User: A glutamate on one helix of the target is hydrogen-bonded by both CDR-H1 and CDR-H3 of an antibody Fv. The target is YhcF, a GntR-family transcriptional regulator from Jiangella.

Target sequence: MTVADEFDPDEDRPGYKLVHLADHLTAKIADGRLSAGARLPSQRDMAAEYRVSTNTIVRALDVLRERGLIVTFRYKGTYVVEDPAPLLEPLDGTEGEESTS

Starting Fv: VH: DVQLQESGPSLVKPSQTLSLTCSVTGDSITYGSWSWIRKFPGNRLEYMGYVFFNGRTYYNPSLKSRISITRDTSKNQYYLDLNSVTTEDTATYYCANFSGTYWGQGTLVTVSA VL: DIVLTQSPATLSVTPGNSVSLSCRASQSVGYNLHWYQQKSHESPRLLIKYADILESGIPSRFRGRGRGTRFRLSINSVETEDFGMYFCQQSYNYRSTFGGGTKLEIK

Backbone model:
Amino acid sequence: MTVADEFDPDEDRPGYKLVHLADHLTAKIADGRLSAGARLPSQRDMAAEYRVSTNTIVRALDVLRERGLIVTFRYKGTYVVEDPAPLLEPLDGTEGEESTS
Amino acid sequence: DVQLQESGPSLVKPSQTLSLTCSVTGDSITYGSWSWIRKFPGNRLEYMGYVFFNGRTYYNPSLKSRISITRDTSKNQYYLDLNSVTTEDTATYYCANFSGTYWGQGTLVTVSA
Amino acid sequence: DIVLTQSPATLSVTPGNSVSLSCRASQSVGYNLHWYQQKSHESPRLLIKYADILESGIPSRFRGRGRGTRFRLSINSVETEDFGMYFCQQSYNYRSTFGGGTKLEIK
């Protein structure tokens, strides 16, 4: 699946801007533009890059945490998890190939 | 403010399927990942499985032949089906979001003849 | 599976004193260790996430520390509302597990 190289905060899409940003960041993790285990830029730098408020970044990162894709350590920053399981094949085969809905 | 609420039968007979619903309000279930947890008599907690934001699932290996977690995004609900239950499946069942910041109130399910 | 061993199983304390609860993991979980409180007839309540980050709304008398395989939850000056069960939970891999719990009770 091809995902846009840049996020457009002004794109007219259904749903909240923070969720669209979270989907964009999820795609970057899935395709490796944000590597597993890598540290994310600061919230200020991300707000500048994606041309959104820092509050929008904070809320989008909360979505990524609830997806299981990032972790934040006090005084060390925010990281992509080492094993972003929802975006990878099951390690021990306990996840079936059958989808659920 | 996100709220979760479990619903379903409180009594199930052995060999039947235990089916529970988690109703979520205050956020779309497509935004995050969601789990089922149960607490046995004696205060032991067991993580049963979850449905990820993209619809993929993970099941505890001890349950994988018997468990199914599904969702209906139009109703903002996700579901637990546990097949072939025995009295050892008697527990309080909880739904929760991935981070564990929101939990349902819990529902006691007793498996008894 | 990553086994979490909590000790002690029961801890009796007089309100006003401080306590420390232990959680040991069978293999390293980094900082992916969380602490929950559960009182009778209530759902679990998240206290500490990622070893040492206090969850919003949780009193500052709760403090977590540790990494890898050894973790502790400290309660400074225990209050009467703090009695109940305490569980650690790991989320290092996609399969979360819980510790067996510590019961905090009045001495």
């Amino acid at each position: 699946m091809t995902v846009a190289d840049e996020f457009d905060p002004d794109e007219d899409r259904p749903g909240y801007k923070l969720v669209h940003l979270a989907d964009h960041l999820t795609a970057k993790i899935a395709d490796g533009r944000l590597s597993a285990g890598a540290r994310l830029p600061s919230q200020r730098d991300m707000a500048a890059e994606y041309r959104v408020s820092t509050n929008t970044i904070v809320r989008a990162l909360d979505v990524l945490r609830e997806r299981g894709l990032i972790v934040t350590f006090r005084y060390k920053g925010t990281y992509v998890v080492e094993d972003p399981a929802p975006l990878l094949e099951p390690l021990d085969g306990t996840e079936g190939e059958e989808s659920t809905s | 403010d996100v709220q979760l609420q479990e619903s379903g039968p409180s009594l199930v007979k052995p060999s039947q399927t235990l089916s529970l619903t988690c109703s979520v309000t205050g956020d779309s279930i497509t935004y995050g990942s969601w789990s089922w947890i149960r607490k046995f008599p004696g205060n032991r907690l067991e993580y049963m499985g979850y449905v990820f934001f993209n619809g993929r699932t993970y099941y505890n290996p001890s349950l994988k032949s018997r468990i199914s977690i599904t969702r209906d995004t139009s109703k903002n609900q996700y579901y637990l089906d546990l097949n072939s239950v025995t009295t050892e499946d008697t527990a309080t069942y909880y739904c929760a979001n991935f981070s564990g910041t929101y939990w349902g109130q819990g529902t006691l399910v007793t498996v008894s003849a | 599976d990553i086994v979490l061993t909590q000790s002690p199983a029961t801890l009796s304390v007089t309100p006003g004193n401080s306590v420390s609860l232990s959680c040991r993991a069978s293999q390293s979980v980094g900082y992916n260790l969380h602490w929950y409180q559960q009182k009778s007839h209530e759902s679990p309540r998240l206290l500490i996430k990622y070893a040492d980050i206090l969850e919003s709304g949780i009193p500052s008398r709760f403090r977590g520390r540790g990494r890898g395989t050894r973790f502790r939850l400290s309660i400074n000056s225990v209050e009467t509302e703090d009695f109940g069960m305490y569980f650690c939970q790991q989320s290092y891999n996609y399969r979360s597990t819980f510790g067996g719990g510590t019961k905090l009770e009045i001495k």

What surrounds that glutamate?

Reply: It is E66. The heavy chain (HC) also meets neighboring R67 and a patch around L69 and P86, while the light chain (LC) covers the strand carrying V71 and F73. Numbering is sequential along each chain, and residues without a chain label are the target's. All structures and binding effects here are computed estimates, untested by experiment.

User: What about HC Y31F/F98L with LC Y94K? HC Y31 contacts V19 and R67, HC F98 lies against E66 and G68, and LC Y94 rests on A85.

Reply: This mutant ranks far worse than the starting design and has no reliable pose. Several aromatic contacts change together, so none can take the blame alone.

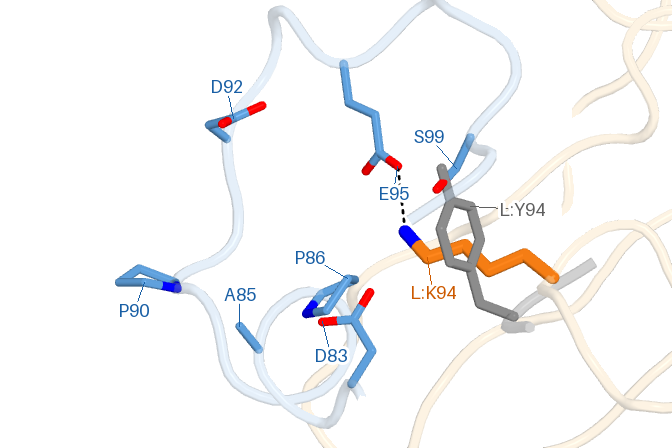
LC Y94K near A85 and P86, with the old side chain gray, the new one orange and target residues blue. Dashes in these pictures mark polar contacts in a single prediction; the text follows the consensus of the predictions, so the two can differ.

User: And HC T30S/F53M? HC T30 grazes R67, and HC F53 nestles among T26, R67, L69 and P86.

Reply: The pair is predicted to be severely damaging, leaving the placement uncertain. Flexible methionine may fill that patch less well than a flat ring.

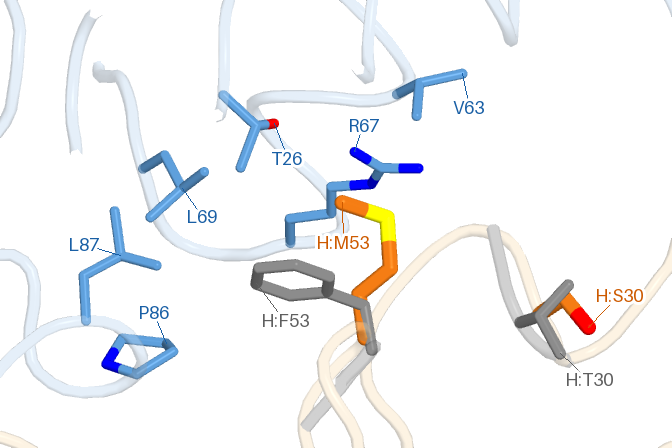
HC T30S/F53M overlaid on the earlier pose, near T26, R67 and L69.

User: HC S33 hydrogen-bonds to the backbones of E66 and R67, which puts it near HC F98. How does HC S33K/F98D fare?

Reply: It ranks far worse, with no dependable pose. Lysine may crowd the close backbone approach, and aspartate could repel E66.

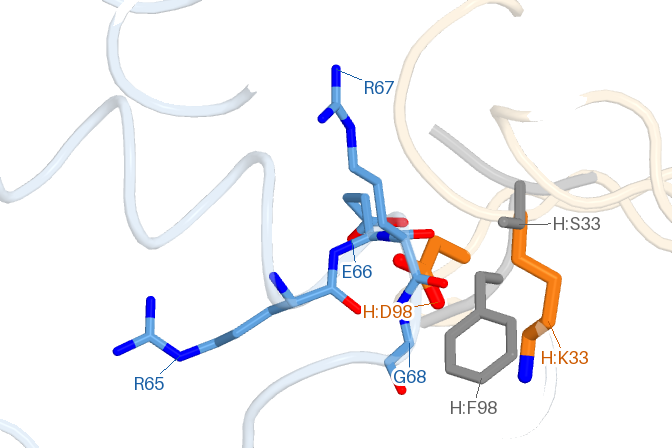
HC S33K/F98D overlaid on the earlier pose, beside E66, R67 and G68.

User: Take HC Y31S/Y58N with LC N32F. HC Y31 covers V19, while HC Y58 only brushes E95 and LC N32 brushes V71.

Reply: The predicted damage is large, and no convincing complex forms. Serine may leave V19 uncovered, though either accompanying mutation could contribute.

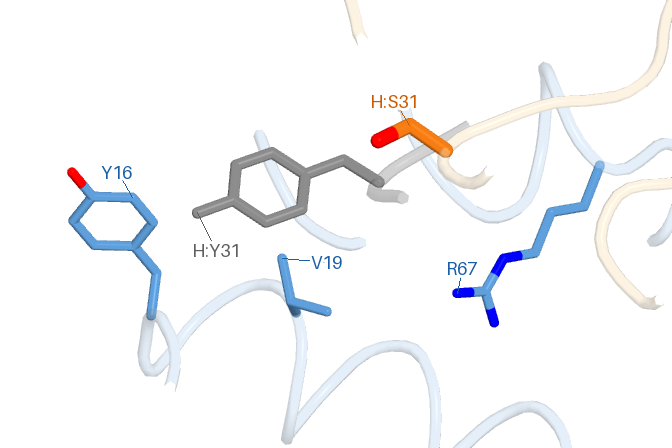
HC Y31S near Y16, V19 and R67.

User: What of LC D52L/I53S? LC D52 skims R74, and LC I53 lies against F73 and R74.

Reply: It is predicted to be tolerated, ranking about level with the start, which remains the running best. LC L52 makes no lasting contact, and LC S53 only grazes T72, F73 and R74. LC Y50 gains contact with F73, perhaps compensating.

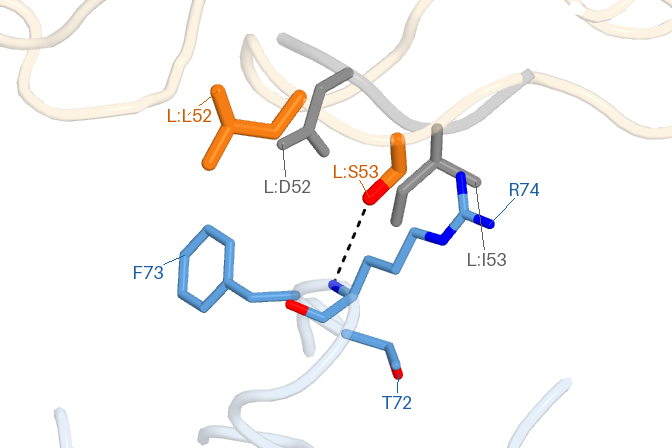
LC D52L/I53S beside T72, F73 and R74.

User: Suppose HC S33K/F53H joins LC I53Q, changing the residues against the E66 backbone, L69 and F73, respectively.

Reply: That ranks far worse and yields no trustworthy pose. HC K33 may again be too bulky, and histidine brings polarity to a largely nonpolar patch.

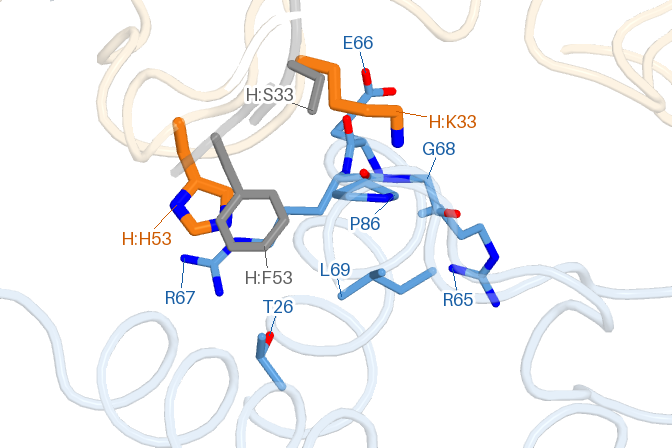
HC S33K/F53H overlaid on the earlier pose, near E66, R67 and L69.

User: LC Y50 sits on V71 and LC Y94 on A85. What does LC Y50F/Y94L do?

Reply: The mutant ranks worse, and its pose shifts. LC F50 keeps V71 and adds R65, but LC L94 trades A85 for a glancing contact with L87. Losing that ring may loosen this edge, though both tyrosine hydroxyls also disappear.

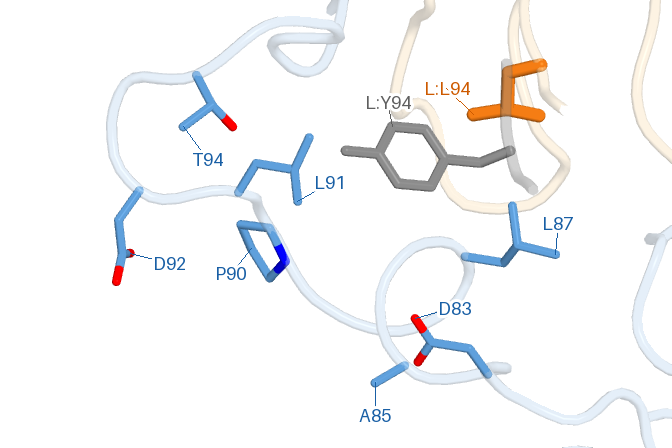
LC Y94L near D83, A85 and L87.

User: How about LC G30D/Y31Q? LC G30 has no persistent contact, while LC Y31 leans on F73 and hydrogen-bonds to K76.

Reply: This is predicted to be advantageous and becomes the running best. LC Q31 keeps F73 but loses the K76 bond, LC D30 lightly touches both, and LC D52 gains a backbone hydrogen bond with R74. Negative charge near K76 plausibly helps.

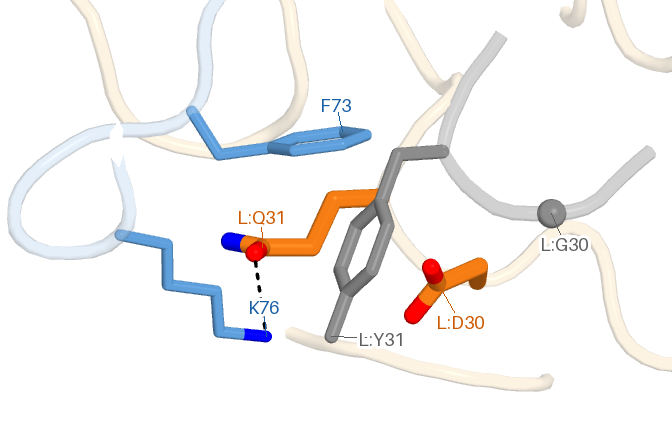
LC G30D/Y31Q beside F73 and K76.

User: On that background, what about HC F53L with LC D52S? HC F53 contacts T26, R67 and L69, and LC D52 holds R74.

Reply: It ranks far worse, without a settled pose. Since leucine is also nonpolar, the patch may need the ring's shape, although the LC mutation clouds that inference.

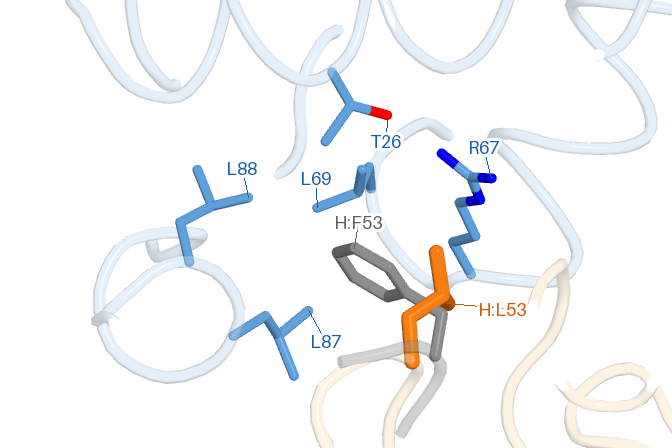
HC F53L overlaid on the earlier pose, near T26, R67 and L69.

User: Consider HC Y31L with LC N93Q. HC Y31 touches V19 and makes a backbone hydrogen bond with R67; LC N93 has no stable contact.

Reply: The pair ranks better and is carried forward. HC L31 preserves both interactions, LC Q93 stays off the target, and HC F98 loses a backbone bond with E66. Leucine seems sufficient to cover V19, but the contacts don't explain the gain.

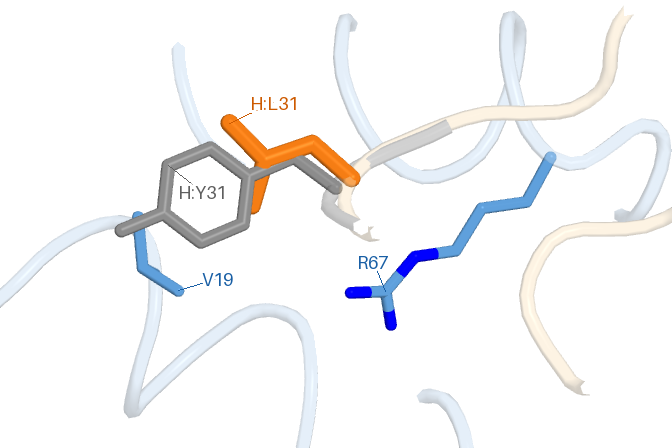
HC Y31L beside V19 and R67.

User: Neither HC Y59 nor LC V29 steadily touches the target. What happens with HC Y59F and LC V29I?

Reply: They are predicted to be tolerated, with no real change, so the running best stands. Both remain out of steady contact, which probably explains it, although HC F98 stops packing against E66.

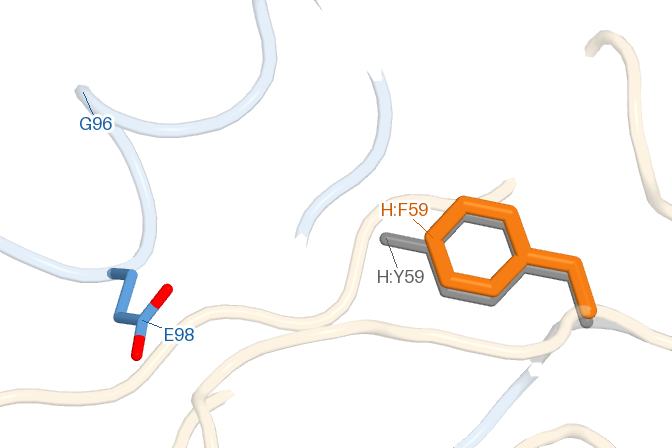
HC Y59F, shown with G96 and E98.

User: And HC F53L/N97R with LC Y50E? HC F53 now also reaches L87, HC N97 hydrogen-bonds to E66, and LC Y50 spans V71 and F73.

Reply: The combination is predicted to be very damaging, and no credible pose emerges. Arginine may not fit where asparagine does, glutamate suits a nonpolar surface poorly, and the HC F53 ring is gone again.

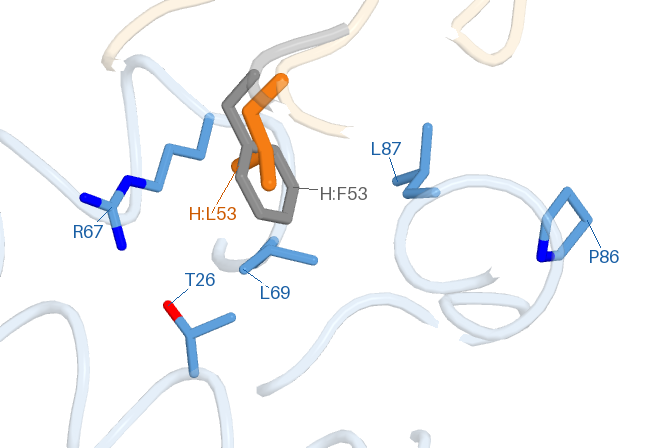
HC F53L among T26, R67, L69 and L87.

User: What about HC T30S/G32K with LC D52N? HC T30 grazes R67, HC G32 grazes E66 and R67, and LC D52 still holds R74.

Reply: It ranks better and takes over as the running best. HC K32 lies against V63 and E66, HC S30 drops out of contact, LC N52 keeps the R74 interactions, and HC F98 regains its backbone bond with E66. Lysine probably adds packing and complementary charge. The result also points to HC F53M as the likelier culprit in HC T30S/F53M.

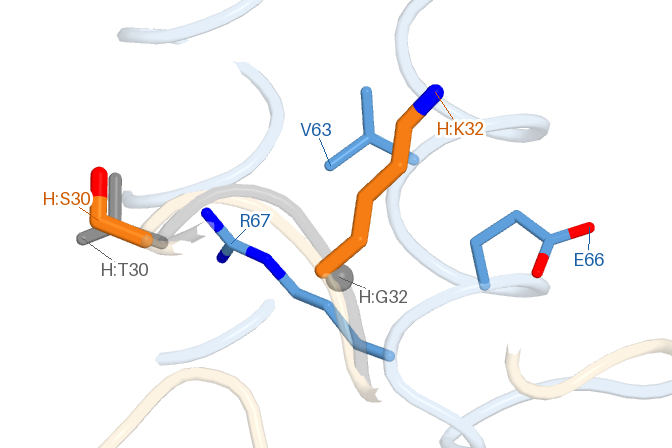
HC T30S/G32K near V63, E66 and R67.

User: HC R56 hydrogen-bonds to the backbones of P86 and E89, and HC N97 bonds to E66. How does HC R56E/N97K rank?

Reply: Far worse, with the pose unresolved. Glutamate cannot donate arginine's hydrogen bonds, and lysine may be too long for HC position 97, despite its attractive charge.

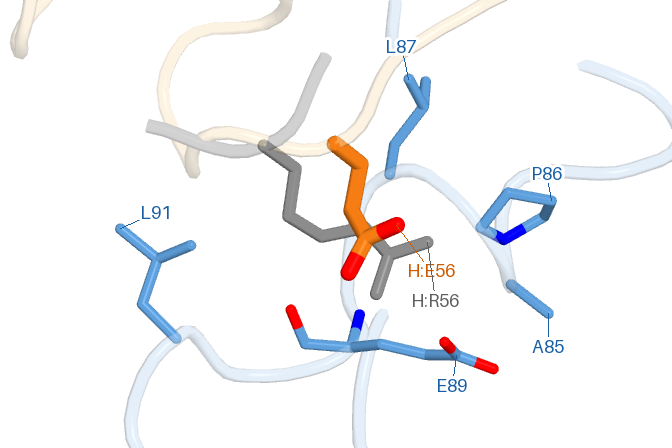
HC R56E near P86, L87 and E89.

User: What about HC F52I with LC Y94H? HC F52 rests on P86, and LC Y94 now contacts D83 and A85, hydrogen-bonding to their backbones.

Reply: They are predicted to be strongly damaging, with no well-defined pose. Isoleucine lacks a ring to lay against proline, and histidine may fall short of tyrosine's partners.

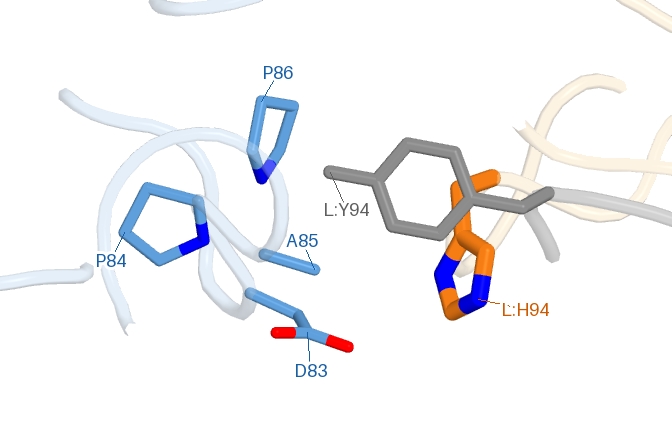
LC Y94H overlaid on the earlier pose, beside D83, A85 and P86.

User: Which design comes out best overall?

Reply: It carries HC T30S/Y31L/G32K and LC G30D/Y31Q/D52N/N93Q. It ranks far better than the start, with a confidently modeled interface in which LC Q31 also hydrogen-bonds to K76.

Final Fv: VH: DVQLQESGPSLVKPSQTLSLTCSVTGDSISLKSWSWIRKFPGNRLEYMGYVFFNGRTYYNPSLKSRISITRDTSKNQYYLDLNSVTTEDTATYYCANFSGTYWGQGTLVTVSA VL: DIVLTQSPATLSVTPGNSVSLSCRASQSVDQNLHWYQQKSHESPRLLIKYANILESGIPSRFRGRGRGTRFRLSINSVETEDFGMYFCQQSYQYRSTFGGGTKLEIK

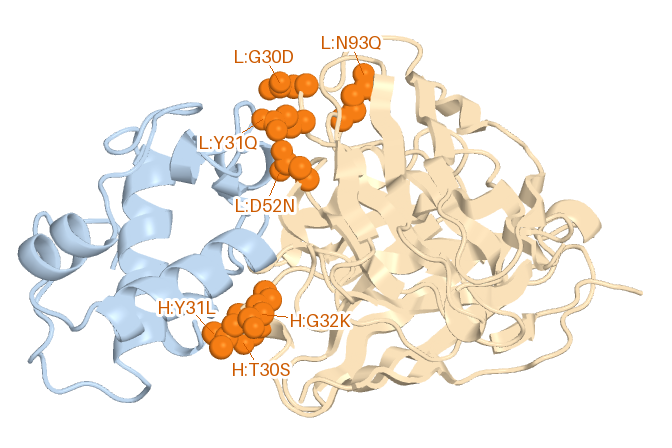
The final complex, with the target pale blue, the binder pale orange and mutated side chains as orange spheres.

User: So what does this target want from a binder?

Reply: Around E66 and R67, the predictions favor small hydrogen-bonding residues at HC S33, N97 and S99, with HC F98 and K32 packed alongside. They favor rings at HC F53 against L69, HC F52 against P86, LC Y50 over V71 and F73, and LC Y94 against A85. Leucine suffices at HC position 31 over V19, and HC N54 and R56 supply donors to the backbone around P86. Near R74 and K76, polar or acidic residues are favored, as at LC D30, Q31 and N52.

The predictions argue against long cations at HC positions 33 and 97, acids at HC positions 56 and 98, and replacing HC F53. Every mutant combines mutations, so each single-position preference remains an inference.